The target is tubulin-specific chaperone A from Pentapetalae.

Target sequence: MATVRNLKIKTSTCKRIVKELHSYEIEVEREAAKTADMKAKGADPYDLKQQENVLAESRMMVPDCHKRLESALSDLKGTLVELEESGEKEGSEIDEARSIIAEVEELFQSSDV

Starting minibinder sequence: SKEREIIILIREILRLIELDYEGSEELQELVEEIRELLRSGASYQIIYRELAELVARVGDVPGDDAFEEVKEQFEELRDVLRRMQ

Modelled complex:
Amino acid sequence: MATVRNLKIKTSTCKRIVKELHSYEIEVEREAAKTADMKAKGADPYDLKQQENVLAESRMMVPDCHKRLESALSDLKGTLVELEESGEKEGSEIDEARSIIAEVEELFQSSDV
Amino acid sequence: SKEREIIILIREILRLIELDYEGSEELQELVEEIRELLRSGASYQIIYRELAELVARVGDVPGDDAFEEVKEQFEELRDVLRRMQ
């Protein structure tokens, strides 16, 4: 049975994963720029290989984070629907859930660019 | 692969603690120590032991609901490592 408490928890999970996704994307951008700079300056081949490994590991985290966000979003949406069907259609927890759902869906649409 | 899954889980646990417990210098130092173990090629059993101690200290922080997600990811890591036996 869906509860407002469960909705609040699932909302928080989505918000946390969004924060993590932003942090991984920033890391990927930083490490990619560092790798490009090393190539342009003719960095030592051993050092460049190590940096390329760092970049590859950073990139691994983004698809995993997206997958976890999709699962958390689906779970949150299911909980919201159950509450709405039971007559729970208003409240700050409901508003926050709708807000994060809209944010995550917009985020997934913009990632296609 | 199981090795890729292990790396992702370890990195995720460390990032969760880094982002949600920024006010604890002790926890941030432990996060960085475990990152150094990863960089230096320590075995996953050594990293798991250090991570278990870190997660226990996170659990001692009062009233933080981020601990549930840290705990869930750590339990998944434990399960993955057990399947490697």

All structures and changes in binding here are computed, and none has been confirmed by measurement.

Problem. A candidate has leucine in place of Arg11, tryptophan in place of Asp20 and phenylalanine in place of Glu69. The old residues form salt bridges with the target's Glu57, Arg16, and Arg16 and Arg68, respectively. How does its affinity compare with that of the parent, the best design so far?

Solution. Predicted affinity matches closely, and the parent stays. Leu11 lies against the target's Glu57 and Met61, while both aromatic rings rest on its Arg16. New packing may offset the lost charge pairs.

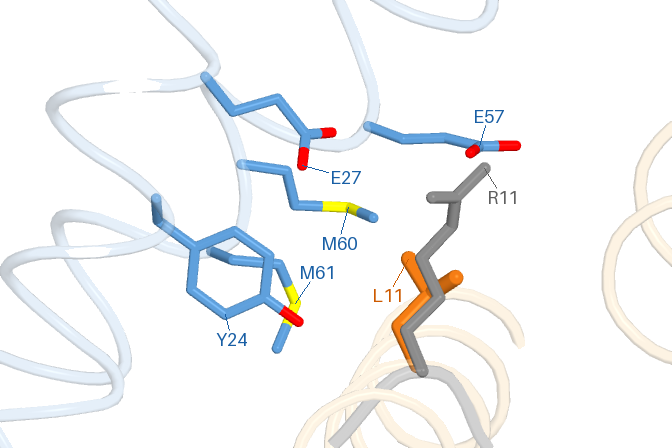
Leucine in place of binder Arg11 near target Glu57 and Met61, with the old side chain gray, the new orange and target residues blue. Throughout, dashed lines are the polar contacts of just the one model drawn; the text follows the consensus of the predictions, so the two can differ.

Problem. Take threonine in place of Ile7, leucine in place of Ile8 and glutamine in place of Glu69. On the target, Ile7 grazes Met60, Ile8 rests on Met60, Met61 and Asp64, and Glu69 pairs with arginines. Does this candidate outperform the parent?

Solution. No, it is predicted to do far worse, with no reliable placement on the target. A poorer fit to the methionines or the lost charge could be responsible.

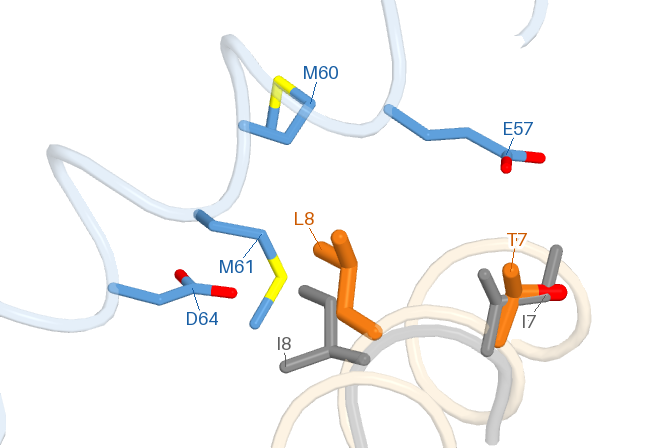
Threonine and leucine in place of binder Ile7 and Ile8, near target Met60 and Met61.

Problem. The binder's Leu19, on helix 1, lies against the target's Lys19 and Glu20, and its backbone hydrogen-bonds to that lysine. Does valine in place of Leu19 make a stronger partner?

Solution. It makes a far weaker predicted partner, whose position is uncertain. Valine is shorter and less suited to helices, so it may fail to cover the nonpolar stems of those target side chains.

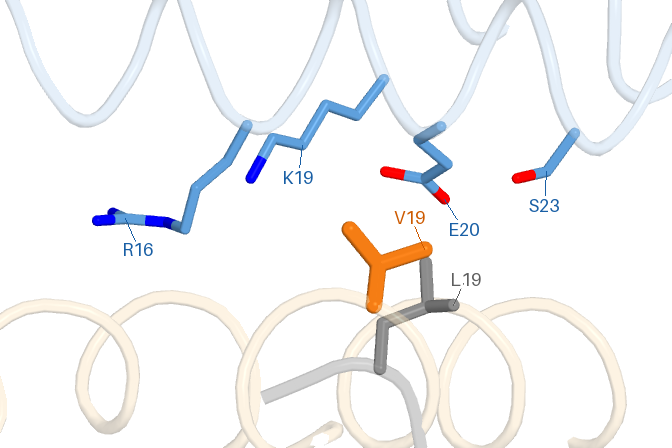
Valine in place of binder Leu19, near target Lys19 and Glu20.

Problem. The binder's Glu69, on helix 4, bridges the target's Arg16 and Arg68. Does aspartate in place of Glu69 tighten or loosen the complex?

Solution. It loosens the modelled complex. Asp69 keeps the bridge to the target's Arg16 and hydrogen-bonds to Thr13, but loses Arg68. The charge is unchanged, so shorter reach is the likely cost.

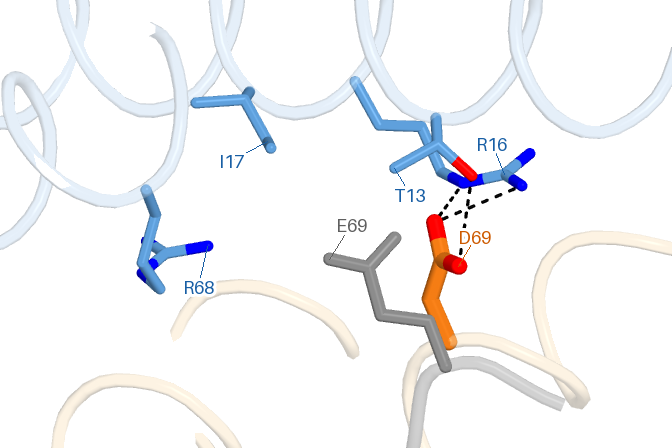
Aspartate in place of binder Glu69, near target Thr13, Arg16 and Arg68.

Problem. The binder's Arg15 hydrogen-bonds to the target's Ser23, leans on Tyr24 and pairs with Glu27. How does aspartate in place of Arg15 compare with the parent?

Solution. It falls far short in predicted affinity and finds no dependable binding position. A short acid probably cannot reach these partners and would repel the target's Glu27.

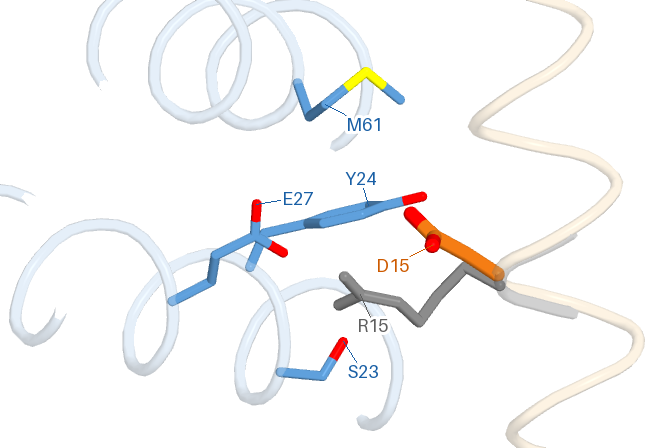
Aspartate in place of binder Arg15, overlaid on the parent's pose near target Ser23, Tyr24 and Glu27.

Problem. The binder's Glu12 hydrogen-bonds to the target's Tyr24 and pairs with Arg68, but sits near the like-charged Glu20. Does arginine in place of Glu12 outperform the parent?

Solution. Yes, predicted binding improves, and this becomes the parent. Arg12 bridges to the target's Asp64 and lies along Arg68, while the backbone of the binder's Arg11 gains a hydrogen bond to target Tyr24. The new pairing and relief from Glu20 apparently outweigh having two positive charges side by side.

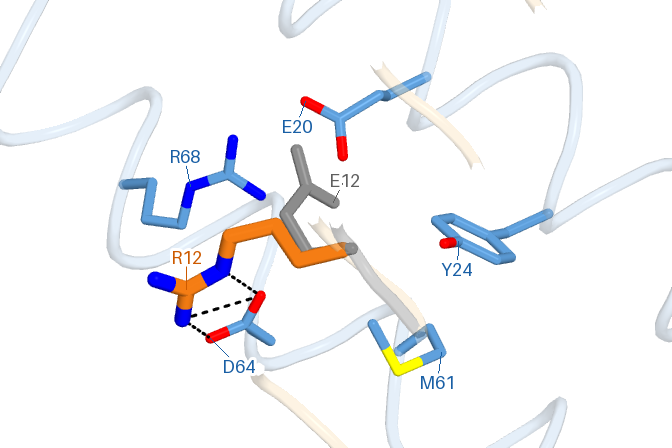
Arginine in place of binder Glu12, near target Glu20, Asp64 and Arg68.

Problem. The binder's loop residue Asp65 pairs with the target's Arg16, while Gln73 on helix 4 makes no lasting contact. Do asparagine in place of Asp65 and tyrosine in place of Gln73 make a stronger partner?

Solution. Yes, a stronger one in the prediction, and both carry forward. Asn65 hydrogen-bonds through its backbone to the target's Arg16, Tyr73 reaches Arg68, and the binder's Glu69 gains a hydrogen bond to target Thr13. These bonds may more than repay the lost salt bridge, though neither replacement can be credited alone.

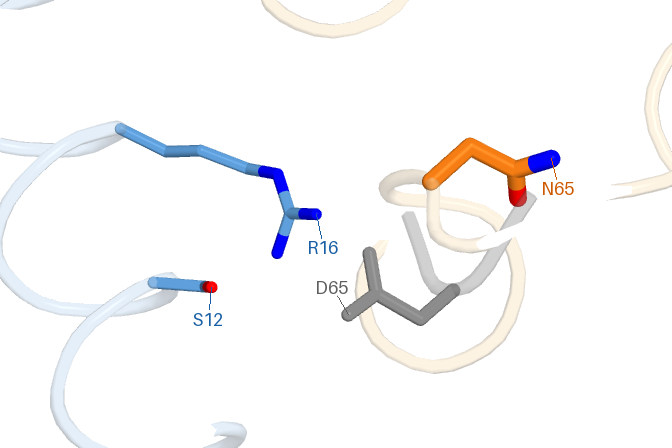
Asparagine in place of binder Asp65, near target Ser12 and Arg16.

Problem. Consider tryptophan in place of Arg4, leucine in place of Asp20 and glutamine in place of Ala66. Arg4 rests on the target's Met60, Asp20 pairs with its Arg16, and Ala66 touches that arginine too. Does the complex tighten or loosen?

Solution. The modelled complex loosens greatly. Trp4 spreads over the target's Ala56, Glu57 and Met60, and Leu20 and Gln66 touch Arg16. However, the salt bridge goes, and the binder's Ile7, Ile8 and Leu19 lose contacts, suggesting that helix 1 sits less well.

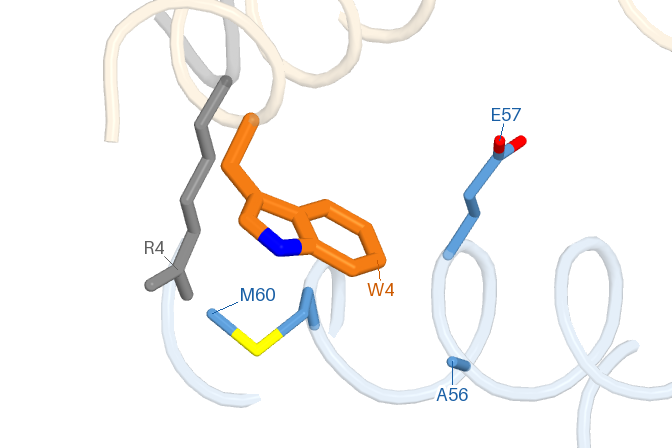
Tryptophan in place of binder Arg4, near target Ala56, Glu57 and Met60.

Problem. The binder's Arg4 touches the target's Met60, and Arg12 pairs with its Asp64. How does a candidate with asparagine in place of Arg4 and glutamate in place of Arg12 compare?

Solution. It falls short of the parent in predicted affinity. Asn4 still touches the target's Met60, while Glu12 regains Tyr24 and the Arg68 bridge, loses Asp64 and again approaches Glu20. Undoing the earlier gain at position 12 is the likely cause, though Asn4 may contribute.

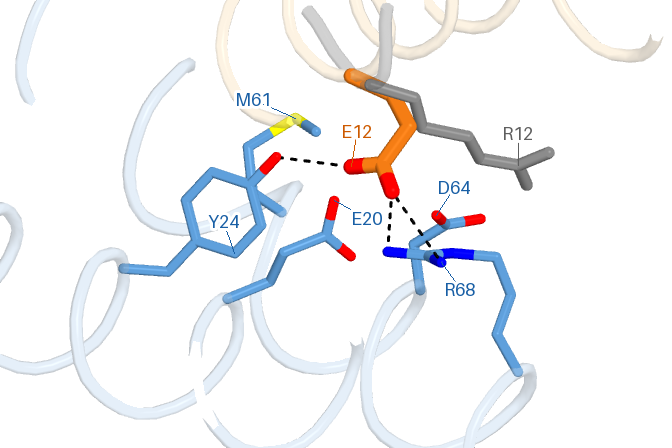
Glutamate in place of binder Arg12, near target Glu20, Tyr24 and Arg68.

Problem. Take leucine in place of Arg12, glutamate in place of Arg15 and glutamate in place of Asp20. The old residues pair with the target's Asp64, Glu27 and Arg16, respectively. Does this outperform the parent?

Solution. No, the prediction is far worse and gives no trustworthy pose. Removing both arginines from an acidic surface is a plausible cause, consistent with the result for aspartate at binder position 15.

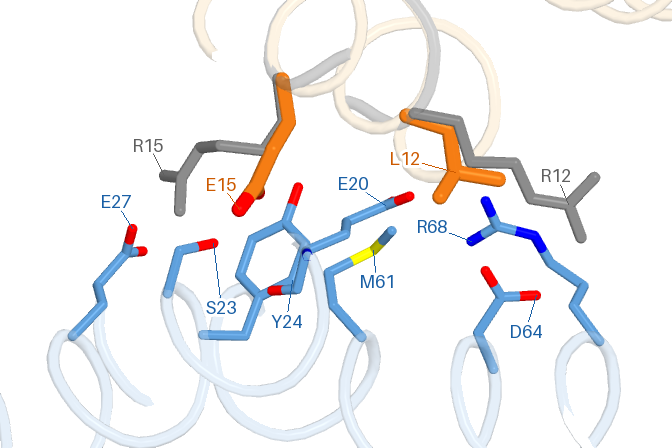
Leucine and glutamate in place of binder Arg12 and Arg15, overlaid on the parent's pose near target Glu27 and Asp64.

Problem. The backbone of the binder's Asn65 hydrogen-bonds to the target's Arg16. Does leucine in place of Asn65 make a stronger partner?

Solution. No, a weaker one is predicted. Leu65 touches the target's Ile9, but the hydrogen bond disappears, and the binder's Leu16 and Ala66 lose their packing on target Arg16. The loop may shift away from that arginine.

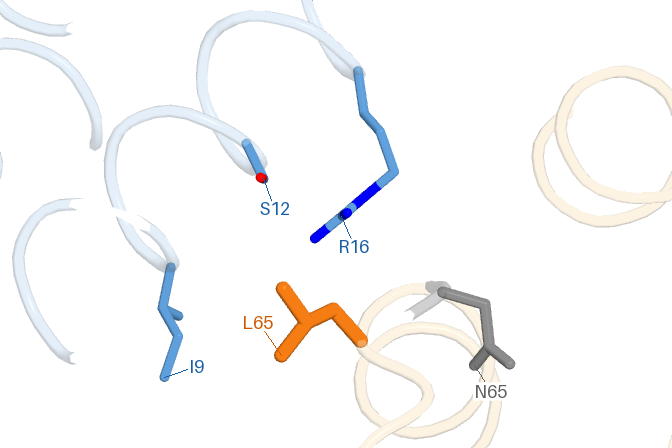
Leucine in place of binder Asn65, near target Ile9 and Arg16.

Problem. The binder's Arg4 lies on the target's Met60, and Glu76 has no steady partner. Do glutamine in place of Arg4 and alanine in place of Glu76 tighten or loosen the complex?

Solution. Neither; the modelled complex is about as tight, and the parent stays. Gln4 keeps the methionine contact and Ala76 makes none, suggesting that neither charge matters much.

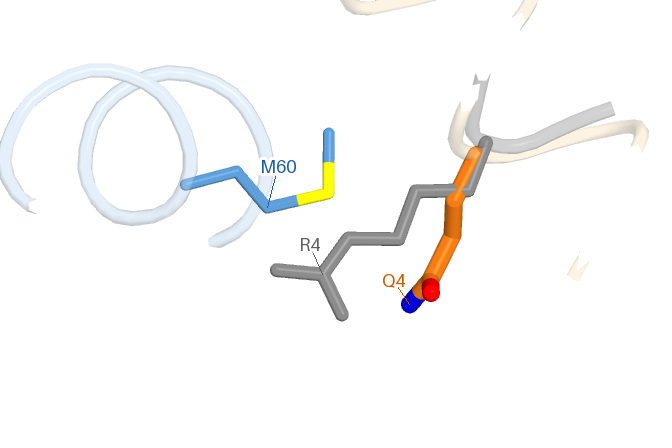
Glutamine in place of binder Arg4, beside target Met60.

Problem. The binder's Arg12 pairs with the target's Asp64 and lies along Arg68. How does tryptophan in place of Arg12 compare?

Solution. Predicted affinity is about level, so arginine stays. The ring contacts the target's Ile17, Glu20, Met61, Cys65 and Arg68. That arginine loses its hydrogen bond with the binder's Tyr73 but pairs with the binder's Glu76. Broad packing seems able to substitute for the Asp64 bridge.

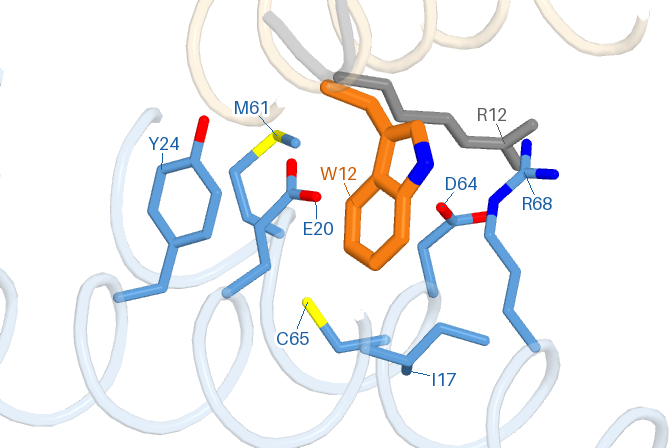
Tryptophan in place of binder Arg12, near target Ile17, Met61, Cys65 and Arg68.

Problem. The binder's Arg15 engages the target's Ser23, Tyr24 and Glu27, and Leu16 rests on its Arg16. Do tyrosine in place of Arg15 and phenylalanine in place of Leu16 outperform the parent?

Solution. No, predicted binding is far poorer. Tyr15 hydrogen-bonds to the backbone of the target's Lys19, and Phe16 touches its Arg16 and Ile17. The Glu27 bridge is gone, and the binder's Arg11 and Leu19 lose hydrogen bonds. Lost charge, added bulk or both may unsettle the helix.

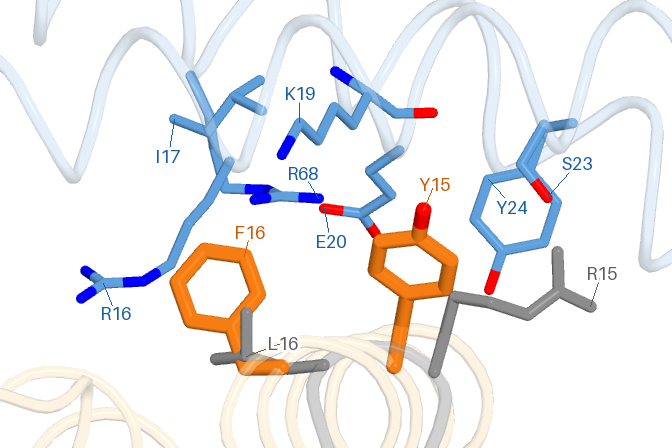
Tyrosine and phenylalanine in place of binder Arg15 and Leu16, near target Arg16, Lys19 and Ser23.

Problem. The binder's Arg12 contacts the target's Asp64 and Arg68, while Glu22, in a loop, only brushes its Lys19. Do lysine in place of Arg12 and glutamine in place of Glu22 make a stronger partner?

Solution. No, the predicted partner is far weaker. Lys12 keeps the bridge to the target's Asp64 and touches Met61 but leaves Arg68, and Gln22 holds no contact. The binder's Ile7, Ile8 and Arg11 also lose contacts. Arginine's broad, flat tip may matter beyond its charge, though Gln22 could share the blame.

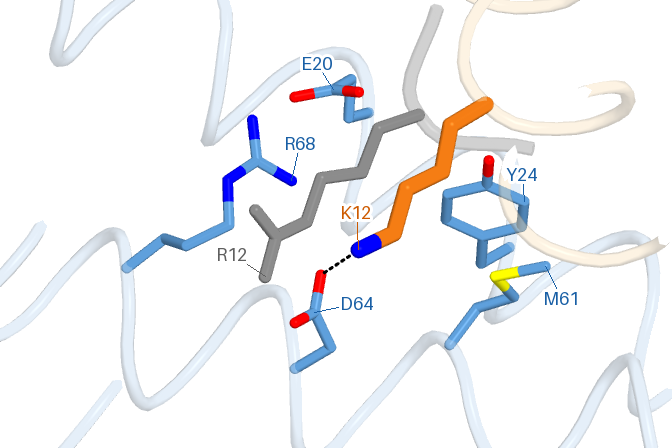
Lysine in place of binder Arg12, near target Met61, Asp64 and Arg68.

Problem. Consider glutamine in place of Leu19, glutamine in place of Ala66 and aspartate in place of Tyr73. The old residues meet the target's Lys19 and Glu20, Arg16, and Arg68, respectively. Does the complex tighten or loosen?

Solution. It loosens greatly in the model, and the binder's placement becomes unreliable. Losing Leu19 is a reasonable suspect given the valine result, but the other replacements may also hurt.

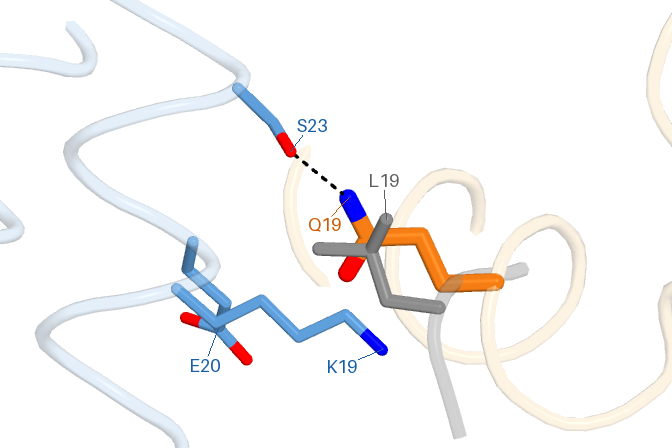
Glutamine in place of binder Leu19, near target Lys19, Glu20 and Ser23.

Problem. A candidate has glutamine in place of Arg4, threonine in place of Leu16 and histidine in place of Leu38. Arg4 touches the target's Met60, Leu16 touches its Arg16, and Leu38, on helix 2, has no lasting contact. How does it compare?

Solution. It outperforms the parent in predicted affinity, and all three replacements are kept. Gln4 stays on the target's Met60, Thr16 only skims Glu20, and His38 packs against and hydrogen-bonds to Glu57. That added bond is a plausible source of the gain, but no candidate isolates it.

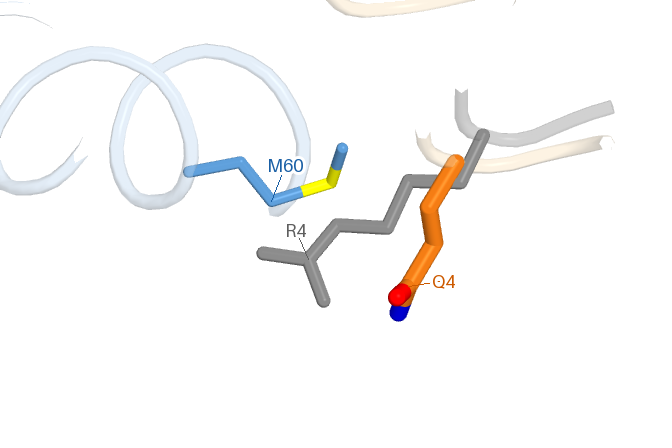
Glutamine in place of binder Arg4, next to target Met60.

This last candidate is the best overall, with a confidently modelled interface and far better predicted binding than the start. It carries the replacements Gln4, Arg12, Thr16, His38, Asn65 and Tyr73.

Final sequence: SKEQEIIILIRRILRTIELDYEGSEELQELVEEIRELHRSGASYQIIYRELAELVARVGDVPGDNAFEEVKEYFEELRDVLRRMQ

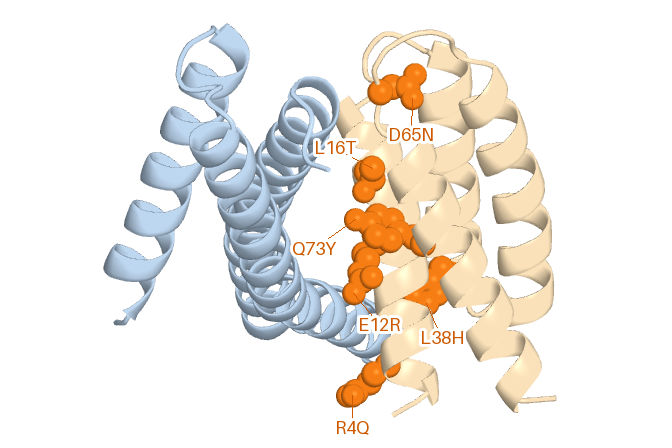
The final complex, with the target pale blue, the binder pale orange and side chains that differ from the start as orange spheres.

The predictions favor a binder whose helix 1 combines nonpolar packing with long, positive side chains. Ile7 and Ile8 cover the target's methionine patch, and Leu19 lies across its Lys19 and Glu20. Arginines at binder positions 11, 12 and 15 meet the target's Glu27, Glu57 and Asp64, with tryptophan a comparable option at 12. Around this core, the favored design offers polar partners: His38 for the target's Glu57, Glu69 for its Thr13 and Arg16, and Tyr73 for its Arg68. Binder position 4 tolerates glutamine.

The predictions argue against acids at binder positions 12 and 15, valine at 19, leucine at 65 and the shorter aspartate at 69. Extra bulk at 4 or 16 and lysine at 12 also call for caution, although each was tried only alongside other replacements.